# Antibody mutations against a MerR family transcriptional regulator

Target, a MerR family transcriptional regulator: MAMTTPTITRYTIGEASRRSGFSMDTLRYYEKIGLLVDVDRSSTGHRCFTDEDLGWLGTLKCLRDTGMPVADMLAFAELTRAGDHTIPQRVALLESHHARVSEHIADLRTKHDGIAAKIAWYRGVLDG

Starting Fv, numbered sequentially along its heavy (H:) and light (L:) chains: VH: EVTLKESGPALVKPTQTLTLTCTFSGFTSDPSVTKFGWIRQPPGKALEWLANILGPDLKFYNPSLKNRLTISKDTSKNQVVLTMTNMDPVDTATYYCAREGLLAFDVWGQGTMVTVSS VL: DIQMTQSPSSLSASVGDRVTITCLASEDIELMLAWYQQKPGKAPKLLIYAADNLESGVPSRFSGSGSGTDYTLTISSLQPEDFATYYCQQSFLYPLTFGGGTKVEIK

Co-folded model of the target and the binder:
């Protein structure tokens, strides 16, 4: 039975998959290409994920789901492990992505307004 | 309307350095957070990616070109510049500047044809 | 490097035909694939990004599909203006790479 004294909670790849929303195959692949590094191994060779690893996976999930290219995610990961002197470059990557997502949101809002206008037109037909 | 226009020499001799300038205009968003790229296409052949730039310390190059490429962006001049050293006849191509949006190059310049011959 | 293998290299079709072009990546690219149309003497034009998202202003007869390593561009009813060369491009890992192109010609 695990004592409450360990400062690091450990997750299997199955638990990491469920919590992060990435498949186990994706997690293995992300380790292969360098999006995940220094994932611990048990004495039997199984991957052990920490809360820090899950926090990082949450960041990757946000970036991936909002359409950041994995090429840029990998550049971000490499900058992150290079140390704090790269924080300005990491901010630049995130700002660029944020600007592109903002443009996409604006386009979707325009289309949403168009749908609302179409609904109003058809409702006018029903009332007339 | 966002536009990109490439400019530079139409003819370059082997071993010379090519400098291409992409002038951009019509941006509603801040160009300093806009990612630009250069792509080339030899006559009758497929497209080949050369470089991307977001900022001074965020540049990405095609490694197949053996460090022959340098890319820079000057937002005060609305320009992206590509320099390619040691030109060879095999580098004859149309060179395109492009903006990268979400996961794709969504705005392209018209391209500029560069011929490398003695 | 991720190699993109596009097939066929060319095809002939008639107006109204359904056309399918395939693109195979040497590794899983997680839907990070774009399709471009290029007419002679013109710059490429973005059709589809992120495998299946239609770019604004592109006719709905164009669609993209696929996952993993296998991706497809479909033109449901070919029009005269669709005779062009089509390229796929992955944005998953640097260097960014393009397929070899598929030339769609009038039969």
């Amino acid at each position: 039975m695990a004592m409450t004294t360990p400062t690091i909670t450990r997750y299997t790849i199955g638990e990491a998959s469920r919590r992060s929303g990435f498949s186990m195959d994706t997690l293995r692949y992300y380790e292969k290409i360098g999006l995940l590094v220094d994932v611990d191994r048990s004495s039997t060779g199984h991957r052990c994920f920490t809360d820090e690893d899950l926090g990082w996976l949450g960041t990757l999930k946000c970036l991936r789901d909002t359409g950041m290219p994995v090429a840029d995610m990998l550049a971000f990961a490499e900058l992150t492990r290079a140390g704090d002197h790269t924080i300005p470059q990491r901010v630049a990557l995130l700002e660029s992505h944020h600007a592109r997502v903002s443009e996409h949101i604006a386009d979707l809002r325009t289309k949403h307004d168009g749908i609302a206008a179409k609904i109003a037109w058809y409702r006018g037909v029903l009332d007339g | 309307e966002v536009t990109l226009k490439e400019s530079g020499p139409a003819l370059v001799k082997p071993t010379q350095t090519l400098t291409l300038t992409c002038t951009f205009s019509g941006f509603t968003s801040d160009p300093s957070v806009t990612k630009f790229g250069w792509i080339r296409q030899p006559p009758g052949k497929a497209l080949e990616w050369l470089a991307n730039i977001l900022g001074p310390d965020l540049k990405f190059y095609n490694p197949s070109l053996k460090n022959r490429l340098t890319i820079s962006k000057d937002t005060s001049k609305n320009q992206v510049v590509l320099t390619m050293t040691n030109m060879d006849p095999v580098d004859t191509a149309t060179y395109y500047c492009a903006r990268e949006g979400l996961l794709a190059f969504d705005v392209w310049g018209q391209g500029t044809m560069v011929t490398v011959s003695s | 490097d991720i190699q993109m293998t596009q097939s066929p290299s060319s095809l002939s079709a008639s107006v109204g035909d359904r056309v399918t072009i395939t693109c195979l990546a040497s590794e899983d690219i997680e839907l990070m694939l774009a399709w471009y149309q290029q007419k002679p003497g013109k710059a490429p034009k973005l059709l589809i990004y992120a495998a299946d998202n239609l770019e604004s202003g592109v006719p709905s007869r164009f669609s993209g599909s696929g996952s993993g390593t296998d991706y497809t561009l479909t033109i449901s009813s070919l029009q005269p203006e669709d005779f062009a060369t089509y390229y796929c491009q992955q944005s998953f890992l640097y260097p960014l790479t393009f397929g070899g192109g598929t030339k769609v010609e009038i039969k």

Every structure and every effect on binding described here is computed, not measured.

## 1. What does H:L58V/H:E100F do to the starting design?

The modelled interaction gets far weaker. Beforehand, H:L58 in CDR-H2 rests against target Q89, A92 and L93 (target residues carry no prefix), while H:E100 in CDR-H3 grazes P69 and R100. The mutant cannot be placed reliably, so its contacts are unknown and neither mutation can be singled out.

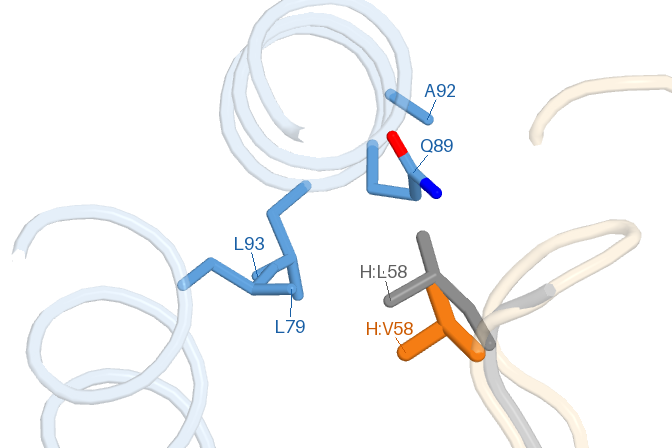
H:L58V is overlaid on the earlier pose near Q89, A92 and L93, with the old side chain gray, the new one orange and target residues blue. Throughout, dashed lines are the polar contacts of just the one model drawn; only those that persist from model to model count as bonds in the text.

## 2. How does H:V33N/L:Y49V fare?

Predicted binding is about the same, so the starting design stays. In CDR-H1, H:N33 keeps valine's contact with E95 and its backbone hydrogen bonds to S96 and R100, which may explain the tolerance. Framework residue L:Y49 gives up only a glancing contact with H104.

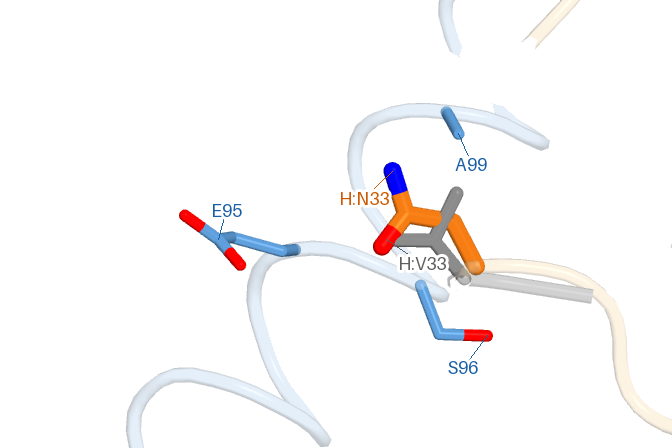
H:V33N is shown with target E95, S96 and A99.

## 3. What happens when L:Y94F removes a hydroxyl?

The change is computed to be very unfavorable. L:Y94 in CDR-L3 lies against A71 and hydrogen-bonds to D72. Phenylalanine keeps the ring but cannot make that bond, suggesting that D72 needs a polar partner here, although the mutant yields no dependable structure to check.

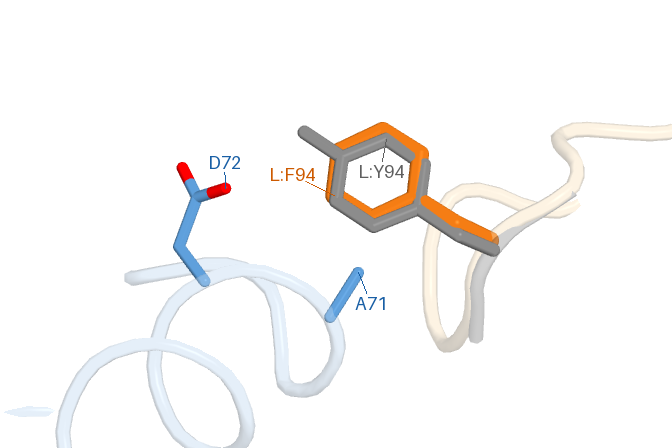
L:Y94F is overlaid on the earlier pose beside target A71 and D72.

## 4. What comes of adding a charge with L:M32E?

The modelled interaction strengthens, and this becomes the best design so far. L:M32 in CDR-L1 sits against R64, P69 and V70. Glutamate still touches R64 and P69, and adds a salt bridge to R64 and a hydrogen bond to the V70 backbone. Its carboxylate probably satisfies polar groups that methionine could only cover.

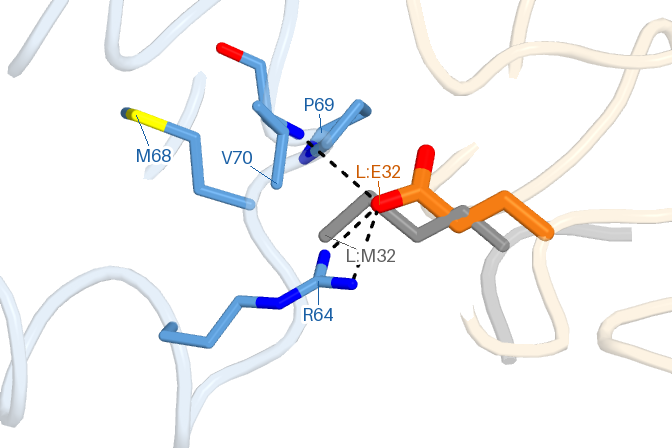
L:M32E appears among target R64, M68, P69 and V70.

## 5. With L:M32E carried forward, what does L:L93I do?

It leaves computed binding essentially unchanged and is not kept. Leucine in CDR-L3 only brushes Y29, V70, A71 and L74, whereas isoleucine settles against target I33. Nearby binder residues gain contacts too, so added contacts need not mean a better design.

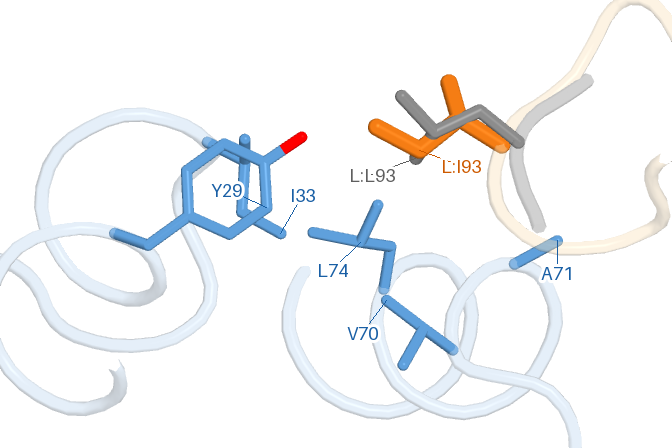
L:L93I is shown with target Y29, I33, V70, A71 and L74.

## 6. How does the interface respond to H:V33Y/L:F92Q?

The predicted interaction is much weaker than in the best design so far. H:V33 fits against E95, S96 and A99, while L:F92 in CDR-L3 covers Y29 and V70. Tyrosine might crowd the helix, or glutamine might give up nonpolar contact, but the mutant has no trustworthy pose and the two effects cannot be separated.

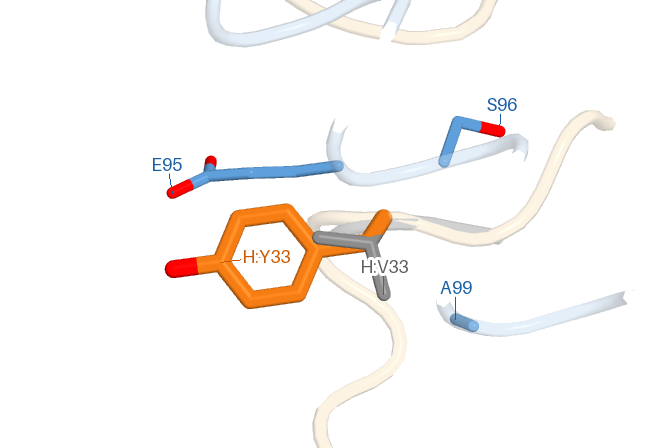
H:V33Y is overlaid on the earlier pose near target E95, S96 and A99.

## 7. What is the effect of H:D57Y/H:F60H/L:E30R?

Together they are computed to be unfavorable. In CDR-H2, H:Y57 makes firmer contact with Q89, but H:H60 loses most of phenylalanine's contact with A75. In CDR-L1, L:R30 reaches T26 and Y29 but forfeits glutamate's salt bridge to R64. A positive charge near R64 may contribute, though it is not tested alone.

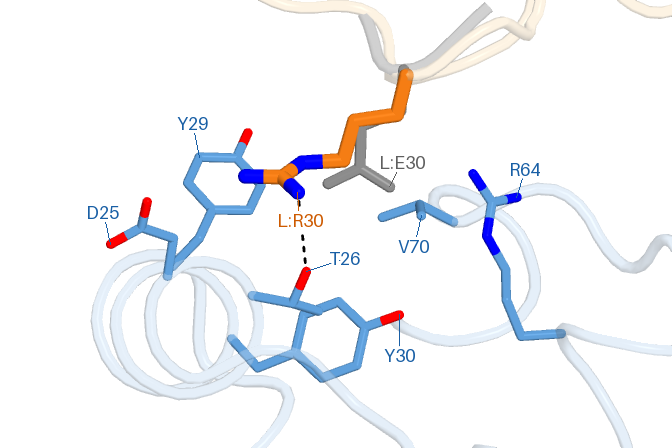
L:E30R is drawn with nearby target residues, including T26, Y29 and R64.

## 8. Where does H:L102Y/L:F92V lead?

It leads to a weaker modelled interaction. In CDR-H3, H:Y102 keeps leucine's contact with R100, adds G67 and H104, and hydrogen-bonds to the T66 backbone. The smaller L:V92 loses Y29, while the L:E27 hydrogen bond to Y29 and the L:E30 salt bridge to R64 disappear. These light-chain losses may outweigh the gains, but either mutation could be responsible.

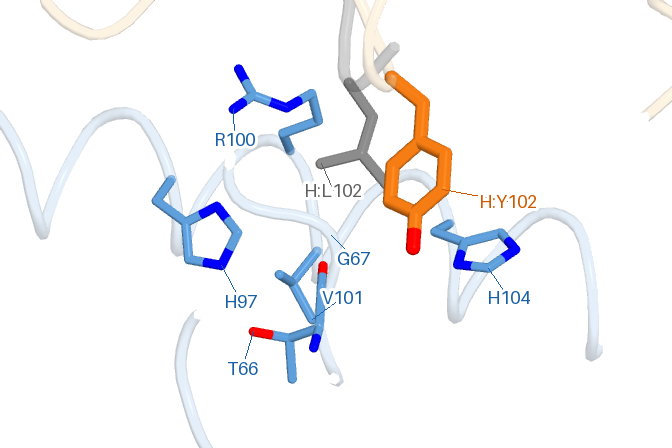
H:L102Y is shown with target residues including T66, G67, R100 and H104.

## 9. How does H:G55S/H:F60P/L:F92L compare?

Predicted binding falls sharply. L:L92 preserves phenylalanine's contacts, and H:S55 stays at the fringe of the interface. H:P60 loses A75, and CDR-H2 contacts shift, with H:L58 leaving target L93. Adding proline and removing glycine both restrict the backbone, so a distorted loop is plausible.

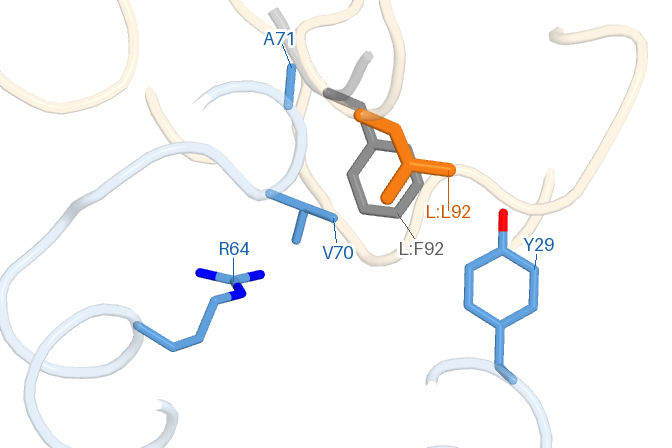
L:F92L appears beside target Y29, R64, V70 and A71.

## 10. What does the larger side chain of L:S91Y bring?

The computed effect is unfavorable. Serine and tyrosine at this CDR-L3 position both merely skim P69 and A71. Elsewhere, H:S29 loses its hydrogen bond to E103 and H:V33 its contact with A99. Local contacts do not explain the result, though the ring might displace neighboring loops.

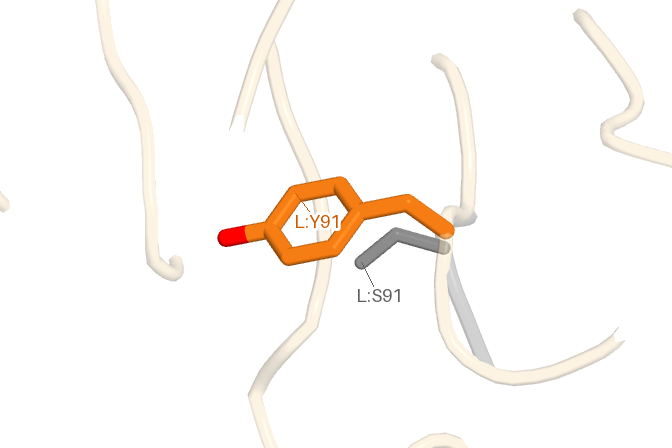
L:S91Y is shown with no target residue close enough to draw.

## 11. What follows from H:T34L/L:Y94R?

The modelled interaction gets stronger, and both mutations join L:M32E in the best design so far. L:R94 still touches A71, now hydrogen-bonds to its backbone, and replaces tyrosine's hydrogen bond to D72 with a salt bridge. This fits the need for a polar partner inferred from L:Y94F. In CDR-H1, H:L34 only grazes R100, as threonine did, but H:R99 gains a salt bridge to E103, so both mutations may contribute.

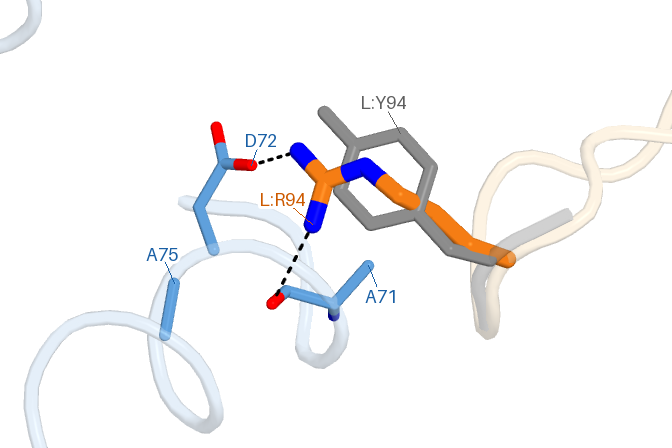
L:Y94R is drawn with target A71, D72 and A75.

## 12. How does H:R99E/H:E100A/L:I29L play out?

This mutant is computed to bind more weakly. In CDR-H3, H:R99 pairs with E103 despite lying near the like-charged R100; glutamate pairs with R100 instead. H:A100 and, in CDR-L1, L:L29 lose faint contacts with R100 and R64 respectively. H:L103 also parts from G67, and L:Y49 from H104. The new charge pair apparently does not make up for the combined losses.

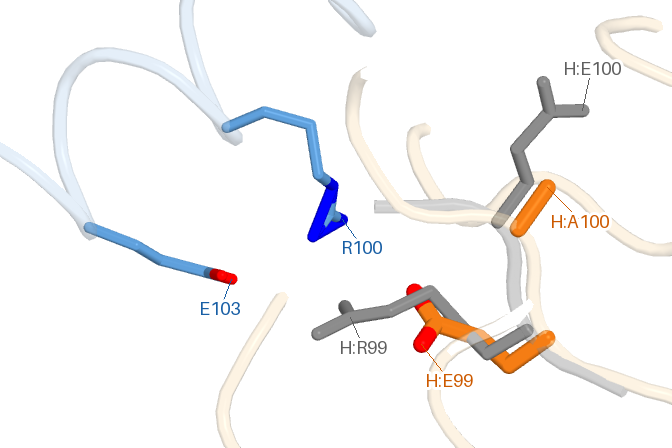
H:R99E/H:E100A is shown with target R100 and E103.

## 13. What results from H:L54I/L:E30Q/L:F92V?

The combination is computed to be favorable, and all three are carried forward. In CDR-H2, H:I54 draws back from target L93 and S96. L:Q30 loses the salt bridge to R64 but keeps its backbone hydrogen bond there and meets Y29, which L:V92 vacates. H:L58 gains contact with target L79, and L:E32 with V70. Since L:F92V also occurs in the unfavorable mutant 8, context may matter: perhaps glutamine covers Y29 in place of the missing ring.

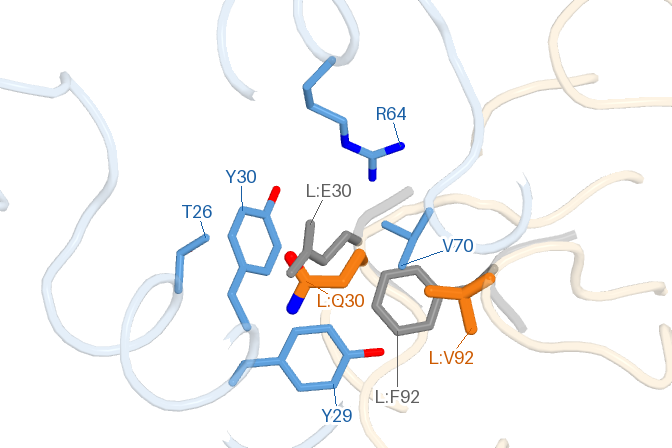
L:E30Q/L:F92V appears with target T26, Y29, Y30, R64 and V70.

## 14. What changes when L:Q30I makes this position nonpolar?

The predicted interaction weakens, so glutamine stays. Isoleucine retains both the Y29 contact and the backbone hydrogen bond to R64, so the contacts leave the difference unexplained. A flexible, polar side chain may simply suit this spot better than a branched, hydrophobic one.

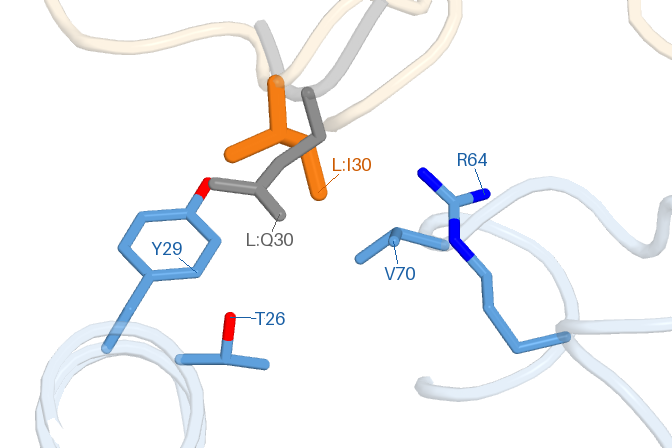
L:Q30I is shown beside target T26, Y29, R64 and V70.

## The best design and what the target wants

Mutant 13 is the best overall. It carries H:T34L/H:L54I/L:E30Q/L:M32E/L:F92V/L:Y94R, with a confidently modelled interface and far stronger predicted binding than the starting design.

Its sequence: VH: EVTLKESGPALVKPTQTLTLTCTFSGFTSDPSVLKFGWIRQPPGKALEWLANIIGPDLKFYNPSLKNRLTISKDTSKNQVVLTMTNMDPVDTATYYCAREGLLAFDVWGQGTMVTVSS VL: DIQMTQSPSSLSASVGDRVTITCLASEDIQLELAWYQQKPGKAPKLLIYAADNLESGVPSRFSGSGSGTDYTLTISSLQPEDFATYYCQQSVLRPLTFGGGTKVEIK

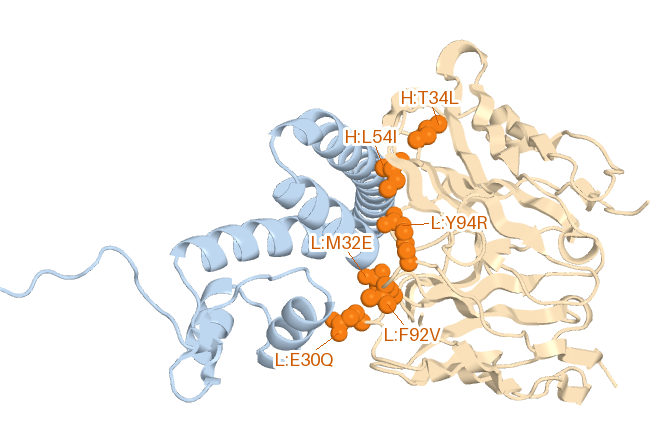
The whole complex shows the target in pale blue and the binder in pale orange, with side chains that differ from the start as orange spheres.

On the light chain, the predictions favor complementary charges that also reach the target's backbone: acidic L:E32 for R64 and V70, and basic L:R94 for D72 and A71. Only the first is supported by a single mutation. Nearby, they favor neutral, polar L:Q30 against Y29 together with small, hydrophobic L:V92 against V70, a pairing tested only alongside H:I54.

On the heavy chain, the favored design keeps hydrophobic side chains at H:L58 (against L79 and L93), H:F60 (A75), H:L102 (R100 and H104) and H:L103 (P69). Compact H:V33 hydrogen-bonds through its backbone to S96 and R100, and polar H:S29 bonds to R100 and E103. Basic H:K35 and H:R99 pair with D72 and E103 respectively.

The predictions disfavor phenylalanine at L:94, a bulky tyrosine at L:91 and isoleucine at L:30. More tentatively, because these changes come only in combinations, they argue against shortening H:L58, a large ring at H:33, proline at H:60, and reversing the charge at L:30 or H:99.